Mutating a minibinder against an acetolactate synthase small subunit

The chemical problem at this site was to cover greasy side chains while accommodating the polar ones beside them. A target helix presented leucine, valine and alanine close to glutamine, asparagine and arginine, with loops and a strand bordering the patch. The target was the acetolactate synthase small subunit from a Candidatus Saccharibacteria bacterium, possibly just one domain of it, and the binder was a 66-residue helical protein.

Target sequence: MKREGDHTYTLTLHVWNRPGVLVRCAQVFNRRSHNIESLHVTASGDEDISIMTITAFGKPAKMHQIVMQLQKIIDVKSVAEHQEA

Starting binder: SSNNIFALILAKALEAASSKAARIKFAKQLISDLEEFMRNDPDLSEEDRKNFEEAKKMLEEFLASQ

Here is the predicted structure of the unmutated complex.
């Protein structure tokens, strides 16, 4: 549920296609008690890399913390954060 | 259930898979990942273990219904 002061975020992750990467990403959200609105995994054009797109509502400071934690996961190559209007 | 954000996220990821065959393969991989996580993480809290076990049960029930 979107709360007052929340923004909508789209996080685009490029991840290595290795076991456990999704579980590790989901745990970052779970440990912060932060639900998501959607998660999709699609091909990147490189067989070794997938694109994971996550949408969530939240406040900027908390979302920044989540992005920092996702970036620390070894199999996460990059995280692009986009705040929707 | 609803307070287990981890299980909810895995369910959303499973539902987003493109086919029944893809969902089955993904669910099996997720169960394997959860078992490895629980086996190898010495700092896993009681609450995290409960959440992982619940998520594993959800995936097993999904597979049994196929």
């Amino acid at each position: 549920m979107k709360r007052e002061g929340d923004h909508t975020y789209t996080l685009t992750l490029h991840v290595w296609n290795r076991p456990g990467v999704l579980v590790r990403c989901a745990q970052v959200f779970n440990r912060r008690s932060h639900n998501i609105e959607s998660l999709h995994v699609t091909a990147s054009g490189d067989e070794d890399i997938s694109i994971m797109t996550i949408t969530a509502f939240g406040k900027p400071a908390k979302m920044h913390q989540i992005v920092m934690q996702l970036q620390k996961i070894i199999d996460v190559k990059s995280v692009a954060e986009h705040q929707e209007a | 259930s609803s307070n287990n954000i981890f299980a909810l996220i895995l369910a959303k990821a499973l539902e987003a898979a493109s086919s029944k065959a893809a969902r089955i393969k993904f669910a099996k991989q997720l169960i394997s990942d959860l078992e490895e996580f629980m086996r190898n993480d010495p700092d896993l809290s009681e609450e995290d273990r409960k959440n992982f076990e619940e998520a594993k049960k959800m995936l097993e029930e999904f597979l049994a219904s196929q």

All structures and outcomes here were predicted by computation, and none was checked by experiment.

In the starting model, the binder's first helix laid I5, F6, I9, L10, K12 and A16 across the target helix, the loop after it and the strand. The second helix brought F26, D33, L34 and F37 against the target's stretch from P19 to R24. From the third, D48 and F52 met the target's Q27, and D48 also paired with its R31. Each variant was made from, and compared with, the best design so far, called the incumbent. Mutated positions always refer to the binder.

Variant 1. On changing D to Y at position 48, predicted binding suffered severely. The aspartate, in the third helix, had formed a hydrogen bond with the target's Q27 and a salt bridge with its R31. Tyrosine is bulky and uncharged, so it could not replace that charge pairing, which may explain the loss. The variant could not be placed reliably on the target, and the starting design remained the incumbent.

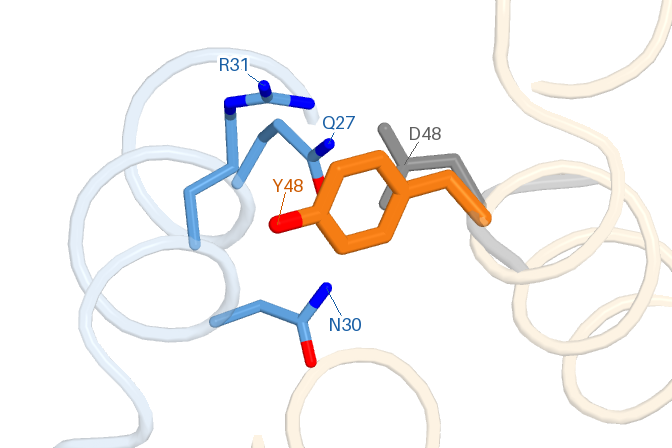
D to Y at position 48, laid onto the earlier pose near the target's Q27, N30 and R31, with the old side chain gray, the new one orange and target residues blue. Each close-up shows one of several predicted models, with close polar atoms joined by dashes; some don't hold up in repeat predictions, and the text doesn't count them.

Variant 2. With F to M at position 37, the prediction came out better than for the incumbent. Methionine, in the second helix, lay against the target's V23 and R24 just as phenylalanine had. Elsewhere, the binder's F52 gained contact with the target's V23, while its L10 drew away from the target's L22. A slimmer, flexible side chain plausibly let the neighbors settle more closely around that valine. M37 was carried forward.

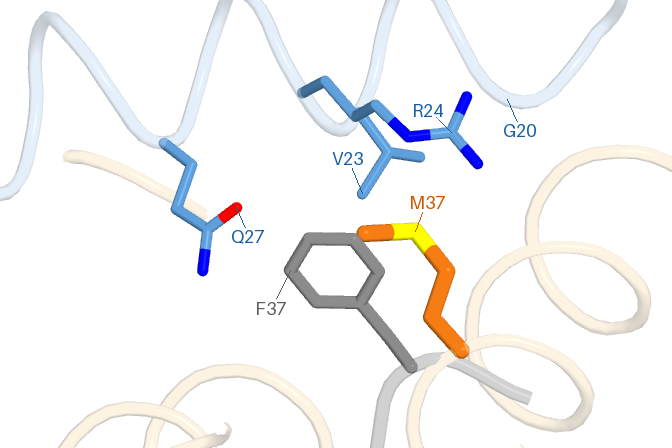
F to M at position 37, with the target's G20, V23, R24 and Q27.

Variant 3. The variant combining L to R at position 10 with Q to L at position 29 was greatly impaired in predicted binding. The leucine had only grazed the target's L22 and A26, and the glutamine its P19. No dependable bound arrangement emerged for the pair. Bringing a charge toward a hydrophobic patch is a likely cost, but the two mutations were not separated, and both were dropped.

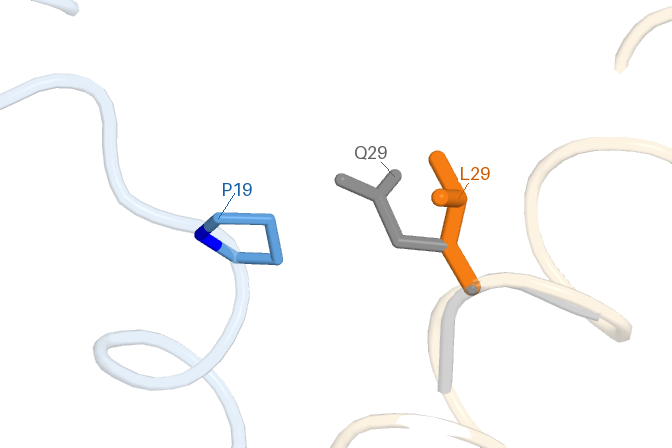
Q to L at position 29, laid onto the earlier pose beside the target's P19.

Variant 4. Under D to Q at position 33 and L to I at position 44, modelled binding was worse. The aspartate had rested against the target's P19 and G20 and accepted a hydrogen bond from the G20 backbone. Glutamine kept only the contact with G20. In a binder loop, I44 lost the leucine's faint touch on the target's Q27, although the binder's L10 regained the target's L22. A short carboxylate suits an exposed backbone amide, so the lost bond is a plausible but unisolated cause. Neither mutation was kept.

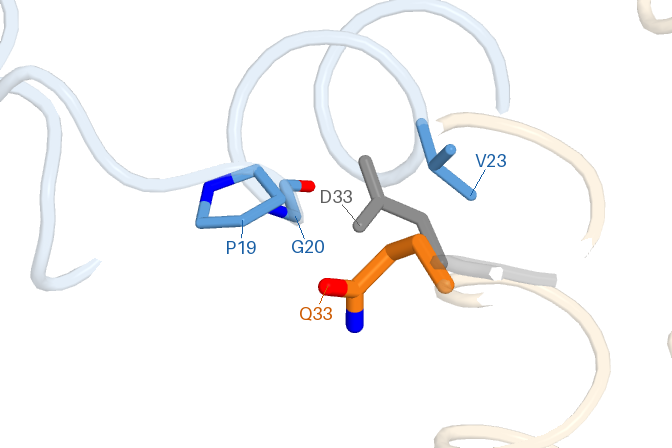
D to Q at position 33, with the target's P19, G20 and V23.

Variant 5. On changing F to M at position 26, predicted binding improved. The phenylalanine had leaned on the target's L22, whereas methionine made no consistent contact with the target. The binder's L30, one turn along the second helix, met L22 instead. Removing the ring may have let that leucine fit better, a reminder that a mutation can act through its neighbors. M26 joined M37 in the incumbent.

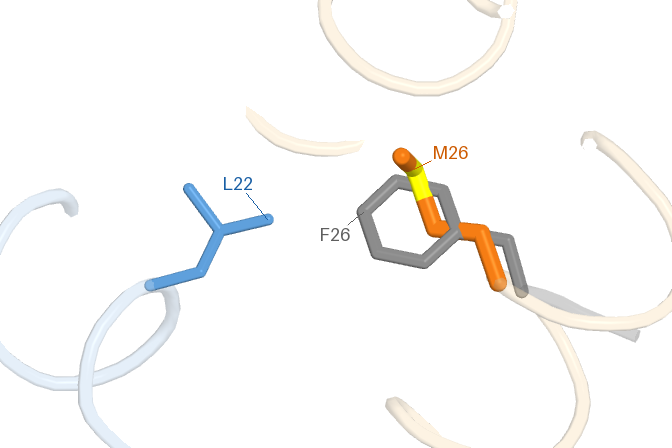
F to M at position 26, with the target's L22.

Variant 6. With L to F at position 10, the prediction came out far worse. Where leucine had skimmed the target's L22 and A26, phenylalanine pressed against its L22 and V23, and the binder shifted. The binder's I9 reached the target's L39 and M52. Its I5 gained the target's I36 but lost S33, N35 and a backbone hydrogen bond to N30. The ring seemed to win its contacts by displacing the first helix, and it was discarded.

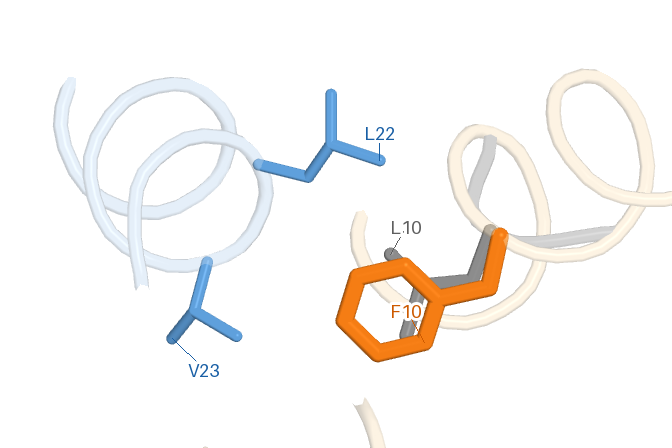
L to F at position 10, with the old binder laid onto the new pose beside the target's L22 and V23.

Variant 7. The variant with P in place of I at position 9 was severely impaired in predicted binding. Isoleucine had nestled among the target's A26, F29 and I36, and the proline variant found no convincing placement. Proline lacks a backbone amide hydrogen and tends to break helices, so it probably disturbed the first helix as well as removing a well-fitted side chain. I9 stayed.

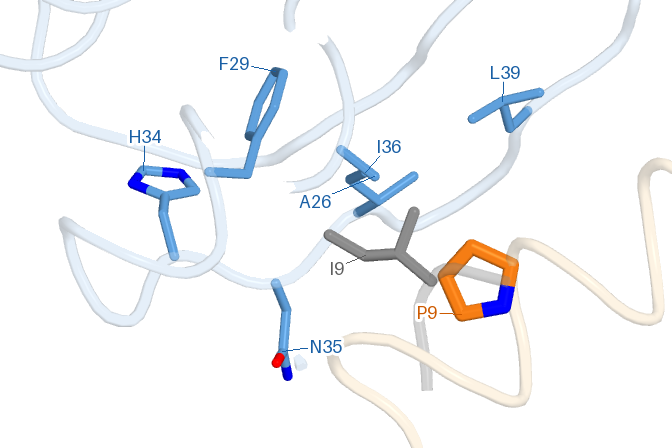
I to P at position 9, with the target's A26, F29, H34, N35, I36 and L39.

Variant 8. Under I to W at position 9, modelled binding was much worse. Tryptophan retained the isoleucine's partners and added the target's L22, C25, L39, M52 and I54. The binder's I5 also gained the target's F29, while its A16 lost H40. The contacts alone did not explain so large a decline, though the bulky ring may have wedged in at the expense of the overall fit. The incumbent was unchanged.

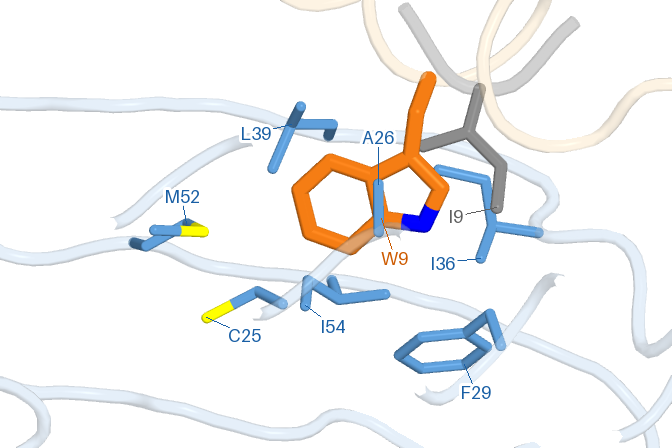
I to W at position 9, with the target's C25, A26, F29, I36, L39, M52 and I54.

Variant 9. On changing D to M at position 48 and N to Q at position 51, predicted binding suffered. Methionine gave up the salt bridge with the target's R31 and merely brushed its Q27 and N30. Glutamine turned the asparagine's slight contact with the target's N30 into a hydrogen bond, while the binder's F52 lost the target's V23. As with tyrosine, losing the charge at position 48 accompanied a decline, although here the blame could not be divided. Both mutations were dropped.

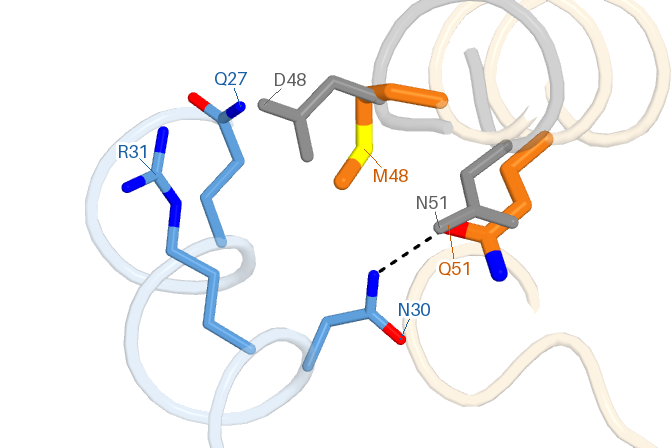
D to M at position 48 and N to Q at position 51, with the target's Q27, N30 and R31.

Variant 10. With A to V at position 16, the prediction came out worse. Alanine had sat snugly against H40 on the target's strand. Valine, though larger, made only glancing contact with the target's L39 and H40, while the binder's L10 recovered the target's L22. A branched side chain is less comfortable in a helix and may also have prevented close approach. A16 was retained.

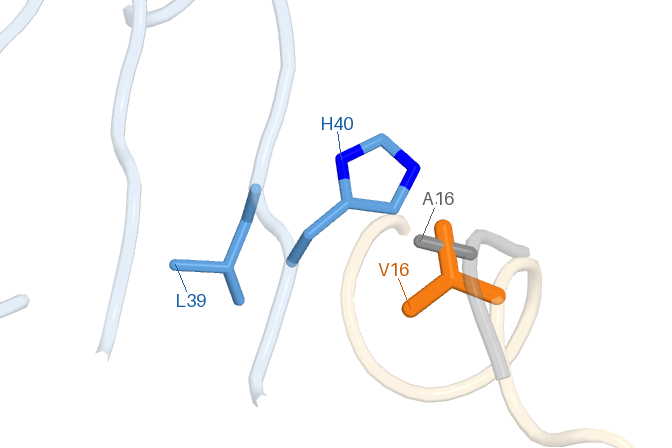
A to V at position 16, with the target's L39 and H40.

Variant 11. The variant with Y in place of F at position 6 was greatly impaired in predicted binding. Tyrosine kept the same target partners, V23, A26, Q27 and N30, and still formed a hydrogen bond with N30. However, the binder's I5 lost the target's S33 and N35 and its own backbone bond to N30, while the binder's L8, I9 and L10 picked up new hydrophobic contacts. Accommodating the hydroxyl may have pulled the start of the helix off the target loop. F6 stayed.

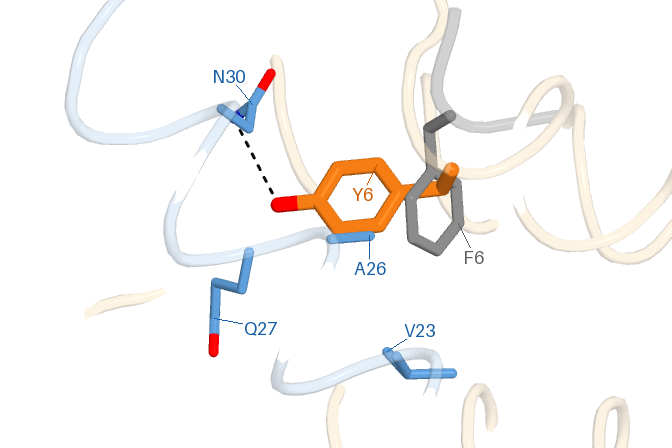
F to Y at position 6, with the old binder laid onto the new pose beside the target's V23, A26, Q27 and N30.

Variant 12. Under F to V at position 6 and I to L at position 9, modelled binding was worse. Valine reached only the target's A26 and N30, without the backbone hydrogen bond. Leucine kept the target's A26 but exchanged F29 and I36 for L22, L39 and M52. The binder shifted, and its I5 traded the target's S33, H34 and the bond to N30 for F29 and I36. Shape evidently mattered as well as hydrophobicity, though neither mutation could be blamed alone. Both were discarded.

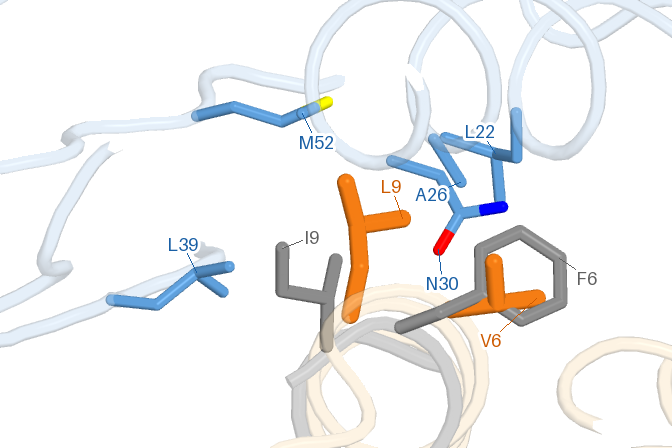
F to V at position 6 and I to L at position 9, with the old binder laid onto the new pose beside the target's L22, A26, N30, L39 and M52.

Variant 13. On changing L to F at position 34, predicted binding suffered heavily. Leucine had met the target's V23, and with phenylalanine the model could not settle on a trustworthy complex. The binder's F6, M37 and F52 already surrounded that valine, so there was probably no room for another ring. L34 was kept.

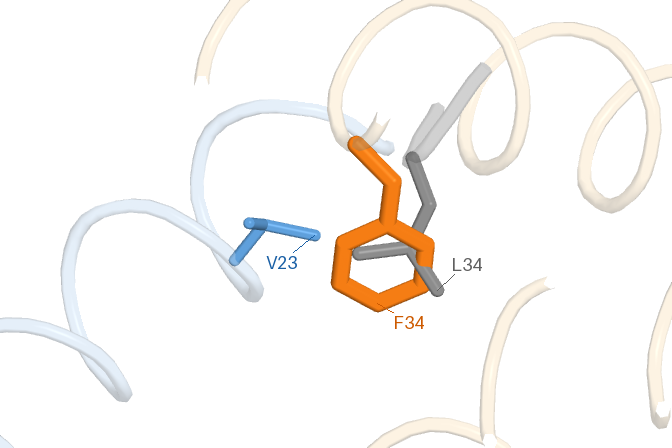
L to F at position 34, with the target's V23.

Variant 14. With K to N at position 12 and A to F at position 13, the prediction came out far worse. Asparagine touched the target's L39 where lysine had lain along I36. Phenylalanine reached the target's L22, V41 and M52, where alanine had only skirted L22 and L39. Both ends of the first helix lost ground: the binder's I5 gave up the target's N35 and its backbone bond to N30, and A16 left the target's H40. Added bulk may have levered the helix away, but that effect was not isolated. Neither mutation survived.

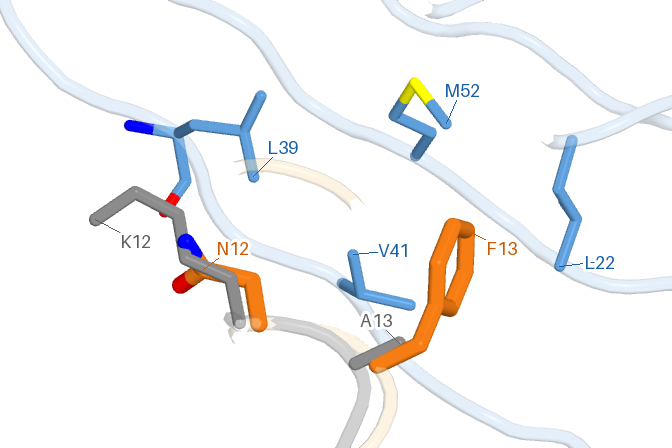
K to N at position 12 and A to F at position 13, with the old binder laid onto the new pose beside the target's L22, L39, V41 and M52.

Variant 15. The variant combining I to F at position 5 with D to E at position 48 was improved in predicted binding. Phenylalanine covered the target's S33, H34 and N35, though without the isoleucine's contact and backbone bond with N30. Glutamate preserved the salt bridge with the target's R31. The binder's K12 switched from lying along the target's I36 to hydrogen bonding with its backbone, and the binder's A13 closed on the target's L22. A flat ring might suit the loop, and a longer acid the arginine, but the credit belonged to the pair. Both entered the incumbent.

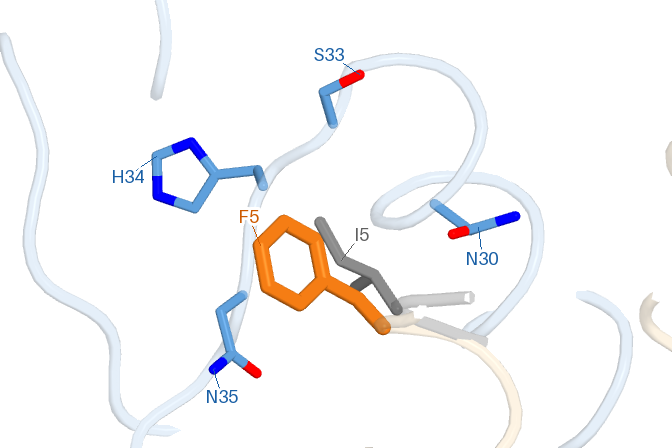
I to F at position 5, with the target's N30, S33, H34 and N35.

Variant 16. Under F to Y at position 52, modelled binding was worse. Phenylalanine, in the third helix, had lain against the target's V23 and Q27. Tyrosine replaced those contacts with a hydrogen bond to Q27. A bond to a side chain that water can also satisfy probably did not repay the lost hydrophobic fit. F52 stayed.

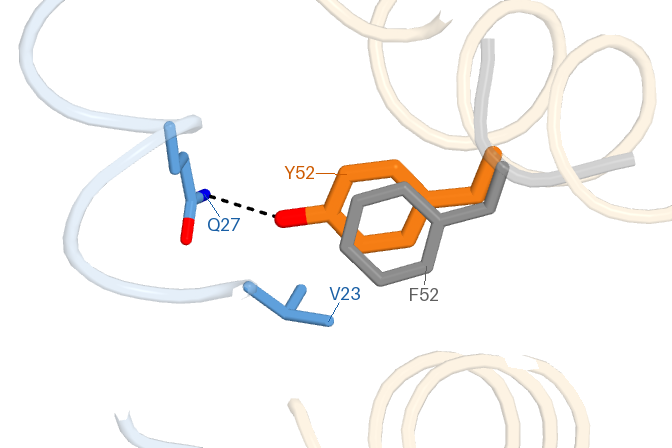
F to Y at position 52, with the target's V23 and Q27.

Variant 17. On changing F to A at position 5, predicted binding suffered sharply. The ring had spanned the target's S33, H34 and N35, whereas alanine scarcely reached N30, H34 and N35. The binder's K12 regained its contact along the target's I36. This single mutation suggested that the loop needed a substantial side chain, though it did not show that phenylalanine beat isoleucine. F5 was retained.

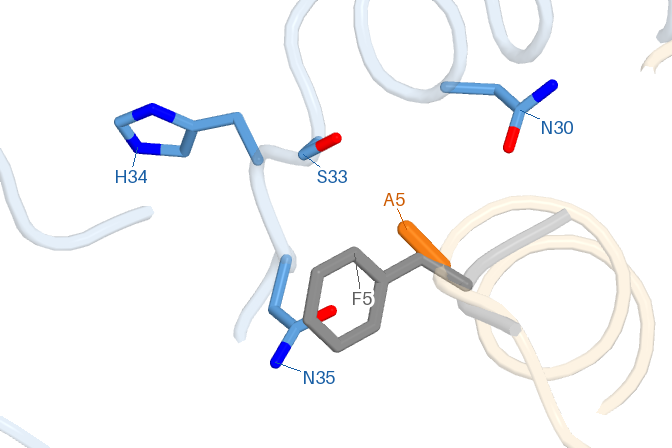
F to A at position 5, with the target's N30, S33, H34 and N35.

The best design overall was variant 15, which carried F5, M26, M37 and E48. It was predicted to bind far better than the starting design, with a confidently modelled interface.

Final binder: SSNNFFALILAKALEAASSKAARIKMAKQLISDLEEMMRNDPDLSEEERKNFEEAKKMLEEFLASQ

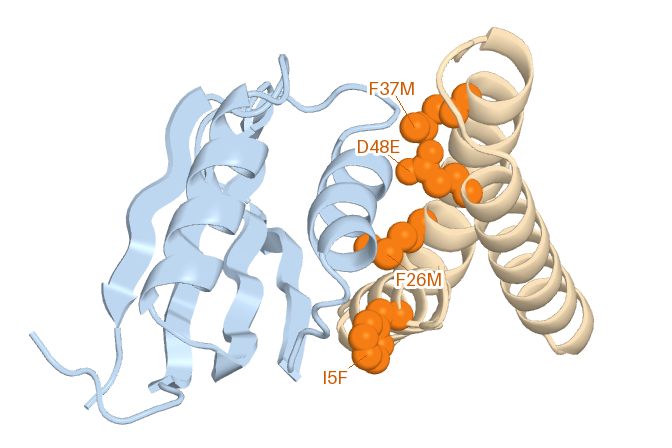
The final complex, with the target pale blue, the binder pale orange and the side chains that differ from the start as orange spheres.

For this target, the predictions favored an interface carried by the binder's first helix: a large hydrophobic residue at position 5 over the target's S33 to N35 loop, phenylalanine at 6 along the target helix, and isoleucine at 9 among the target's A26, F29 and I36. Alanine suited position 16, and the best design also kept A13 and K12. Around the target's L22 and V23, they favored leucine at binder positions 10, 30 and 34, methionine over phenylalanine at 26 and 37, and phenylalanine at 52. At the edges, the preferred designs held an aspartate at 33 for the target's G20 backbone and an acid at 48 for its R31. The predictions argued against proline in the first helix, hydroxyls on the rings at 6 and 52, loss of the charge at 48, and large rings at 9, 10, 34 and possibly 13, even where those rings touched more of the target.